A minibinder against Symbiobacterium thermophilum FabZ

The target is the 3-hydroxyacyl-[acyl-carrier-protein] dehydratase FabZ of Symbiobacterium thermophilum.

Target sequence: MEIIPHRHPFLLIDRVLELEPGRRVVAVKNVSMNEPVFQGHYPGNPIFPGVLILEAMAQAGAVAVLSQPEFAGKVPLFAGIDDARFRRPVLPGDQLRLEVEMVAMRRGLGVGKGMAYVGDELKAEATLKFALVDAATPEPAR

Starting binder sequence: SEPLSPKDKKLAMETILANIRREVDLFKAREGRKPSKDDLRRIIDALIPRFDDANIRKLLRDEKEDMVEMFNQ

Computed backbone of the complex, before any changes:
Amino acid sequence: MEIIPHRHPFLLIDRVLELEPGRRVVAVKNVSMNEPVFQGHYPGNPIFPGVLILEAMAQAGAVAVLSQPEFAGKVPLFAGIDDARFRRPVLPGDQLRLEVEMVAMRRGLGVGKGMAYVGDELKAEATLKFALVDAATPEPAR
Amino acid sequence: SEPLSPKDKKLAMETILANIRREVDLFKAREGRKPSKDDLRRIIDALIPRFDDANIRKLLRDEKEDMVEMFNQ
């Protein structure tokens, strides 16, 4: 029986516009009215959830760090987010530009600064903290 | 190699604590009960070797039993 769904990270990033491996990335997320989250967040007042903006930043950051040859095959273990700020709402029809710049990377421990824009308007920012580690050893099926 | 800086220690500890929490939550969902201290030791022992840095692994091994107590409450 082959039912283990492949749980890729929810892919929120539509395109990578700029990539400096290990240093910086610019990626895009198009926010569609069709996204299922708008059915519940919020009825009659669709606002893209801040936690999904942070997740999109994290995915963009992962592209930046895992594009480095020495970290290929590593998995980011997320440590947390500091100083998250949601400055203005993100709405259906917006195109988020996600910019993540690595502030520090040492001993496999990383800190990145993420910013999310629509046009020239900063919508959100946060500090992303993580470690790059080996993948988990698969557990026996049962 | 070099000793861990206070910032490195803090980030390593933050990382493993967050991921122990996630593994405990998964354990509860899968097993329908709280993990025992031995279950917690197995969870932590599976995480520590994934870190490449030997000084980080030593820190995490030294902190293992305190972390077991933290999550056993």

All structures and binding changes are computed rather than measured, and reflect how a predictive model judges each variant's interface.

Variant 1. The starting design, the first incumbent, receives F51W and I56E. Binder F51 rests against target V133, and binder I56 against target L109. Taken as a whole, the variant is predicted to bind far less tightly than the incumbent. No reliable bound arrangement emerges. A charge beside leucine or an oversized ring could disrupt the nonpolar packing, but the two effects cannot be separated.

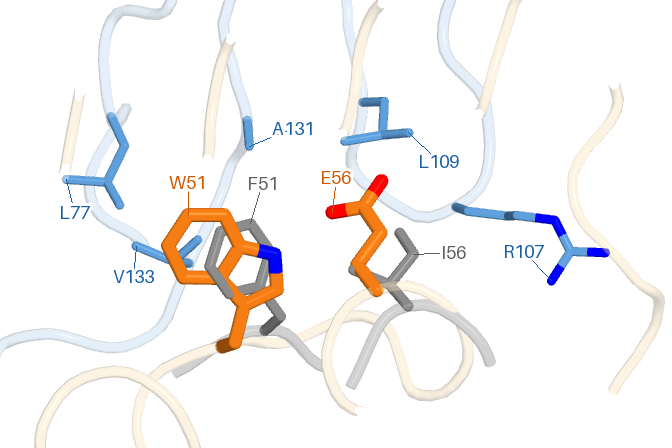
F51W and I56E overlaid on the incumbent's pose, with old side chains in gray, new ones in orange, and target residues including L109 and V133 in blue. Only one of the repeated predictions is pictured each time, with dashes for its possible hydrogen bonds; some don't hold up in repeat predictions, and the text doesn't count them.

Variant 2. E2H and L4I alter the binder's opening loop. E2 forms a salt bridge with target R106 and a backbone hydrogen bond to target R107, against which binder L4 also lies. Against the incumbent, predicted binding is far worse. The binder cannot be placed with confidence. Isoleucine branches closer to the backbone than leucine and may fit R107 poorly, though E2H could contribute.

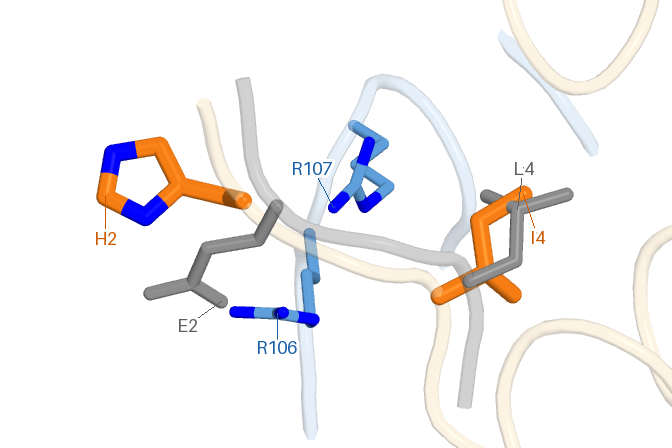
E2H and L4I overlaid on the incumbent's pose, beside target R106 and R107.

Variant 3. The swaps are E2Q, A12I, R50A and N55S. Binder R50 lies along target V133 to A136 and hydrogen-bonds to the backbone of D134. Binder A12 touches target L109, while E2 engages target R106 and R107, and N55 grazes the latter. The binder bearing these swaps is expected to hold the target far more weakly than the incumbent. Its position is uncertain. Removing the long arginine or crowding L109 are both plausible causes.

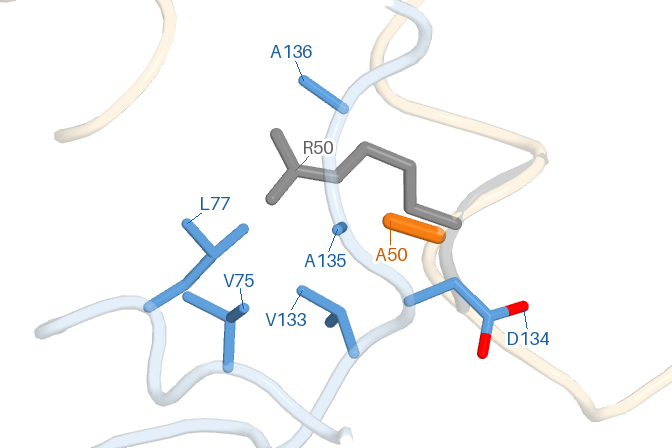
R50A overlaid on the incumbent's pose, with target V75, L77 and V133 to A136.

Variant 4. E2F removes the acid paired with target R106. N19D alters a first-helix residue that touches target L77 and hydrogen-bonds to the backbone of target F78. When modelled, this binder greatly underperforms the incumbent. No dependable complex results. Aspartate lacks asparagine's hydrogen-bond donor, which may matter at F78, although this pair does not isolate it.

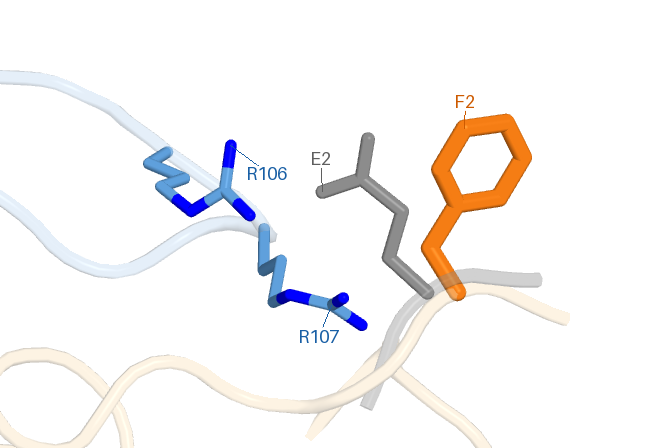
E2F overlaid on the incumbent's pose, near target R106 and R107.

Variant 5. N19W and R22I replace binder residues that hydrogen-bond to the backbone of target F78. Taken together, the swaps are predicted to leave binding far looser than the incumbent's. The model finds no convincing placement. The exposed backbone of a strand favors polar partners, and these bulky hydrophobic side chains probably serve it poorly.

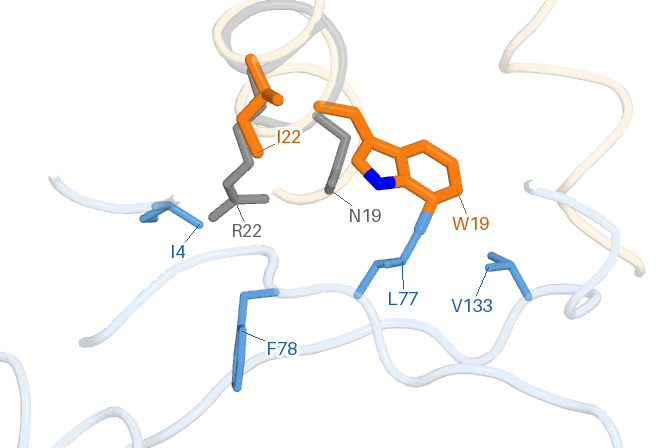
N19W and R22I with target I4, L77, F78 and V133.

Variant 6. D8F replaces a binder acid that pairs with target R106 and R107 and touches L109, while N55E changes a residue that just reaches R107. Against the incumbent, predicted binding is about equivalent, and neither swap is kept. The new ring lies against target A104, R106 and L109, and binder E55 forms a salt bridge with R107. These gains may offset the lost aspartate pairings.

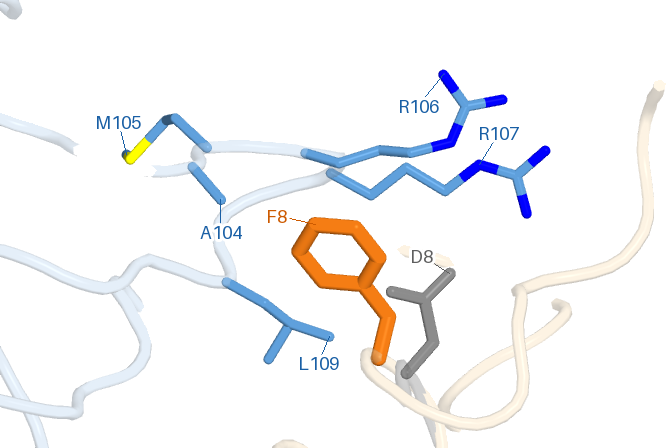
D8F with target A104, R106, R107 and L109.

Variant 7. T15V changes a first-helix residue seated against target L77, A79 and A131. The binder bearing T15V is predicted to hold the target better than the incumbent, and replaces it. Valine keeps those contacts and adds target F130, while the salt bridge from binder E2 to target R106 disappears. Exchanging a hydroxyl for a methyl group probably suits this nonpolar patch with little change in shape.

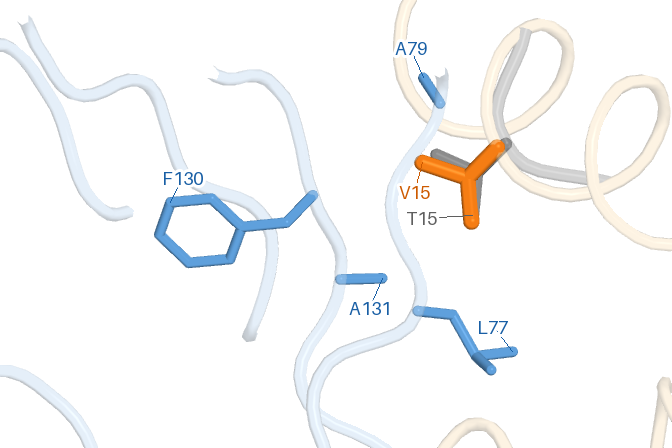
T15V with target L77, A79, F130 and A131.

Variant 8. The swaps are A46G, N55R, I56T and D66N. Binder I56 rests on target L109 and N55 grazes target R107, whereas A46 and D66 make no lasting contact. Assessed computationally, the binder falls far short of the incumbent. R55 brings a positive charge against target R107, and T56 only brushes R107 and L109. Binder E2 loses its bond to R107, and R50 its packing with target D134 and A135. Charge repulsion and reduced hydrophobic cover are likely contributors.

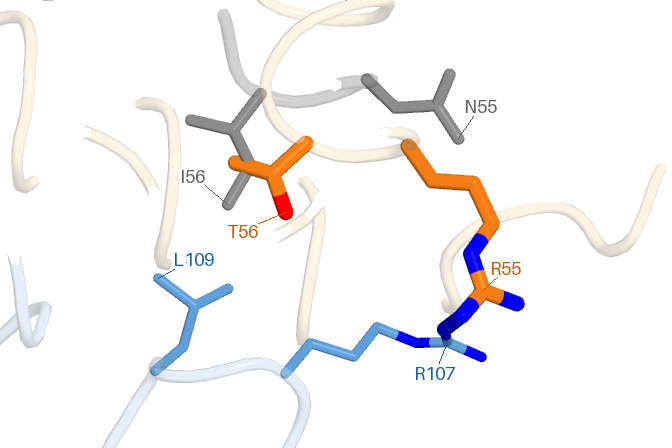
I56T and N55R with target R107 and L109.

Variant 9. E2K, V15I, D53Q and N55D are combined. Binder V15 occupies the patch around target A79. The others meet target R107: E2 through its backbone, D53 by packing and a salt bridge, and N55 faintly. Taken as a whole, the variant is expected to bind less tightly than the incumbent. K2 keeps the backbone bond, I15 additionally reaches target K129, and binder R22 gains a bond to target F78. D55 pairs with R107, but binder positions 8 and 53 no longer do, and F51 leaves target A131. These losses may outweigh the gains.

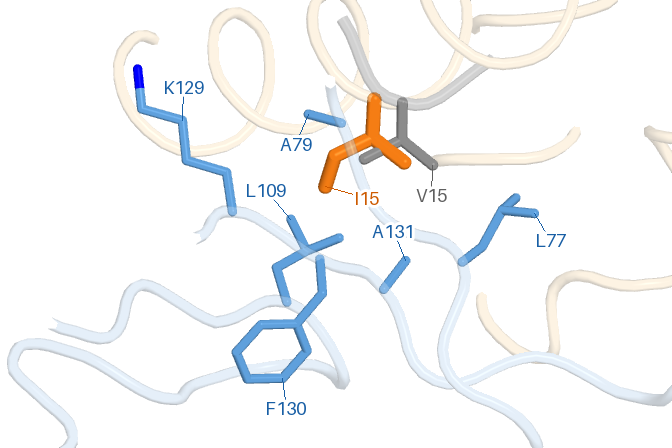
V15I with target L77, A79, L109 and K129 to A131.

Variant 10. F51L changes the binder loop residue lying on target A131 and V133. Against the incumbent, computed binding is far worse. Leucine scarcely reaches V133, and binder N19 loses its hydrogen bond to target F78. This single swap suggests that hydrophobicity is insufficient here without the reach and flat face of the phenyl ring.

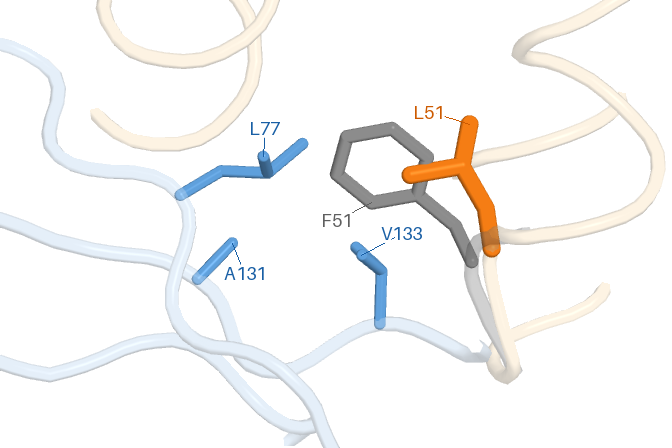
F51L with target L77, A131 and V133.

Variant 11. The swaps are E2S, E14Q, V15K and N55S. Binder E14 pairs with target K129, and V15 sits among target L77, A79, F130 and A131. Binder E2 bonds through its backbone to target R107, which N55 skims. The binder bearing these swaps is predicted to hold the target far less well than the incumbent. It has no trustworthy bound position. Lysine in the nonpolar patch is a likely cause, perhaps compounded by removing the acid beside K129.

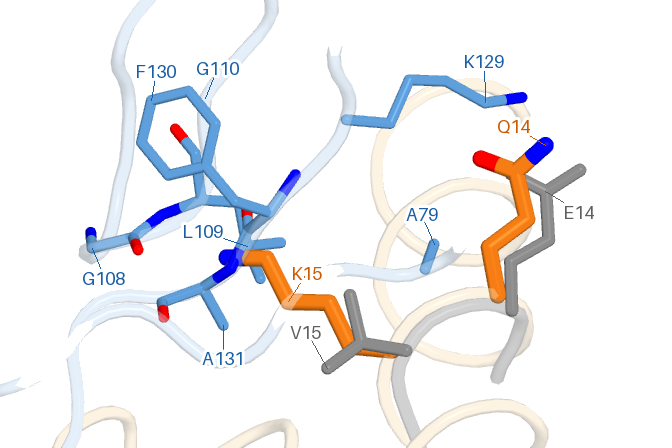
V15K and E14Q overlaid on the incumbent's pose, with target A79, L109 and K129 to A131.

Variant 12. L4E, N19L, L26F and L47I are made together. Binder L4 leans on target R107, and N19 engages target L77 and F78. Binder L47 grazes L77, while L26 has no stable partner. When modelled, the binder performs far below the incumbent. Its placement is unresolved. Leucine cannot supply asparagine's side-chain hydrogen bond, but the other swaps may share responsibility.

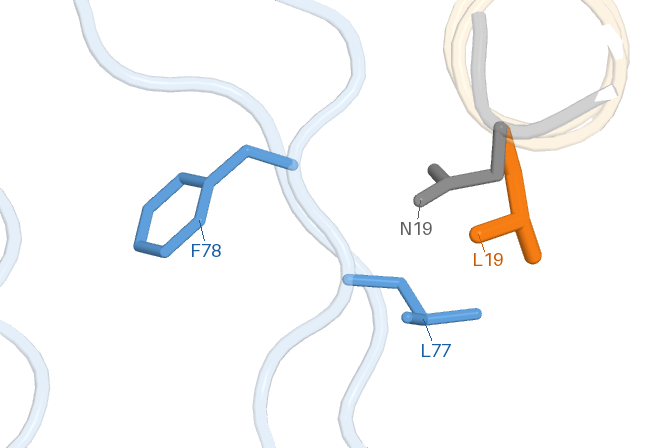
N19L overlaid on the incumbent's pose, beside target L77 and F78.

Variant 13. The swaps are E2P, D52P, N55Q and L60F. Binder D52 pairs with target K74 but also lies near the like charge of target D134. Binder E2 bonds to target R107, N55 brushes it, and L60 has no steady contact. Taken as a whole, the variant is predicted to bind more tightly than the incumbent, and all four swaps carry forward. P2 retains the backbone bond, Q55 stays marginal, and F60 finds no target partner. P52 skims target K74, L132 and V133. Binder F51 gains target L77, while D8 loses its salt bridge to R107. Proline at 52 may relieve repulsion and steady the F51 loop, but its share is unknown.

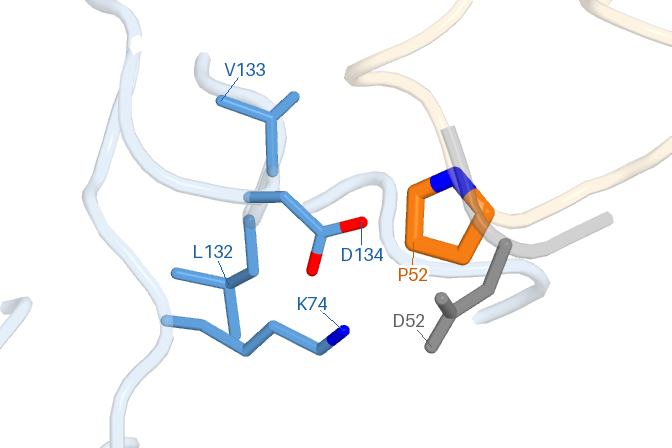
D52P with target K74 and L132 to D134.

Variant 14. L26R changes a first-helix residue without a lasting target contact, and P49K a second-helix residue that just reaches target D134. Against the incumbent, predicted binding is better, and both swaps are kept. Neither new side chain engages the target more than the old, although binder D8 gains packing with target L109. The contacts do not readily explain the improvement.

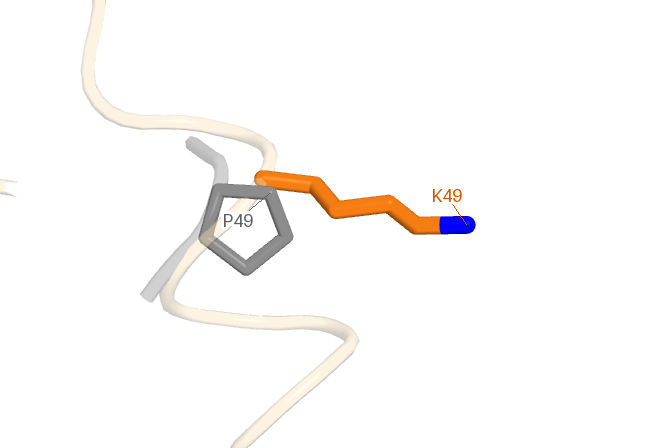
P49K, with no target residue near enough to draw.

Variant 15. P2E, R22L, R26L and P52S are combined. Binder R22 hydrogen-bonds to the backbone of target F78 and A79, and P2 to target R107. Binder P52 lightly touches target K74 and L132 to D134, while R26 has no steady partner. The binder bearing these swaps is expected to hold the target less well than the incumbent. E2 keeps the backbone bond, S52 bonds to K74, and binder D8 gains packing with target R106, but L22 disengages. Losing the arginine's bonds is a plausible cause, as is reversing L26R.

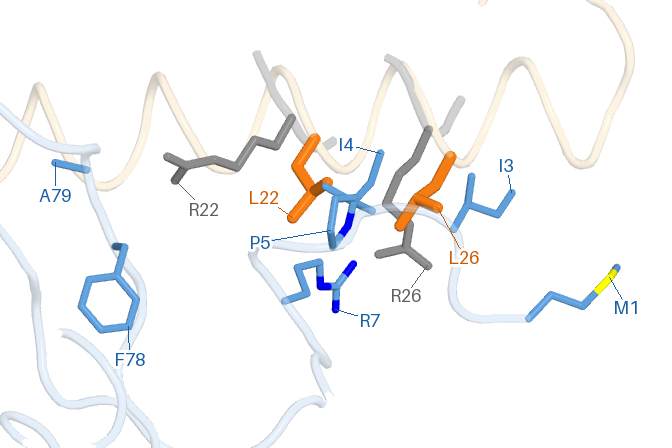
R22L and R26L with target residues including I4, R7, F78 and A79.

Variant 16. N19D alters the binder amide that meets target L77 and F78, and Q55E a residue now resting on target R107. Assessed computationally, the binder greatly underperforms the incumbent. D19 still touches L77 but loses the bond to F78, E55 only grazes R107, and binder F51 leaves target A131. Since variant 6 tolerates glutamate at 55, the missing donor at 19 is the likelier cause.

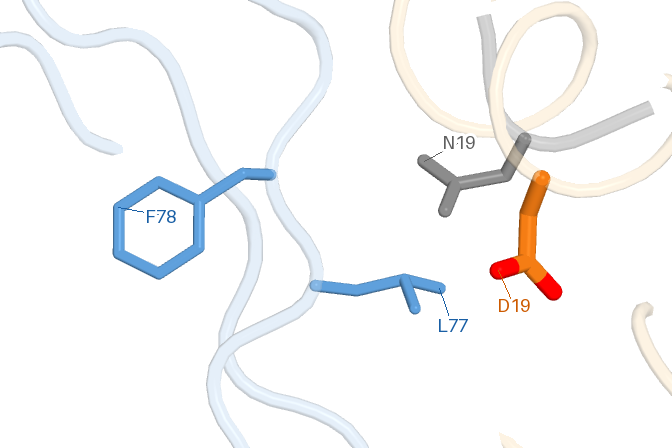
N19D with target L77 and F78.

Variant 17. The swaps are P3D, L4H, R22E and R26Q. Binder P3 brushes target R107 and L4 rests on it. Binder R22 bonds to target F78 and A79, while R26 lacks a stable contact. Taken as a whole, the variant is predicted to bind less tightly than the incumbent. D3 settles against R107 and binder L11 gains target G110, but H4 loses contact and binder P2 loses its backbone bond. E22 and Q26 merely skim target R7. A weaker hold on both the strand and R107 probably contributes.

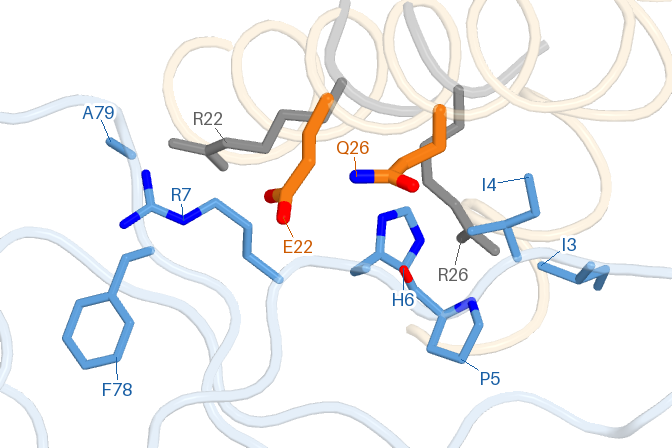
R22E and R26Q with target I3 to R7, F78 and A79.

The best design is variant 14, which carries E2P, T15V, L26R, P49K, D52P, N55Q and L60F. It is predicted to bind far better than the start, and its interface is modelled with confidence.

Final binder sequence: SPPLSPKDKKLAMEVILANIRREVDRFKAREGRKPSKDDLRRIIDALIKRFPDAQIRKLFRDEKEDMVEMFNQ

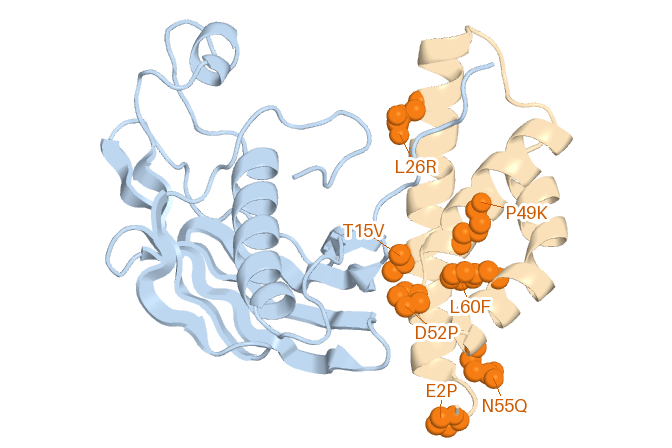
The whole final complex, with the target in pale blue, the binder in pale orange, and side chains that differ from the start as orange spheres.

The predictions favor a binder that covers the target's nonpolar strand surface with closely fitting hydrophobic side chains. The clearest evidence, from single swaps, supports valine at binder position 15, against target L77, A79, F130 and A131, and phenylalanine at 51, against target L77, A131 and V133. Binder L11, A12 and I56 cover target L109.

Around this core, the predictions favor hydrogen-bond donors at binder N19 and R22, facing the target backbone at F78 and A79, and R50 running along target V133 to A136. Binder acids D8, E14 and D53 pair with target R106, K129 and R107 respectively, and binder L4 also rests on R107. These preferences are less certain because they come from combined swaps, and D8 appears replaceable when other contacts compensate.

The predictions argue against charge at binder position 15, leucine at 51, polar residues at 56, acidic or hydrophobic replacements at 19 and 22, and a positive charge at 55 beside target R107.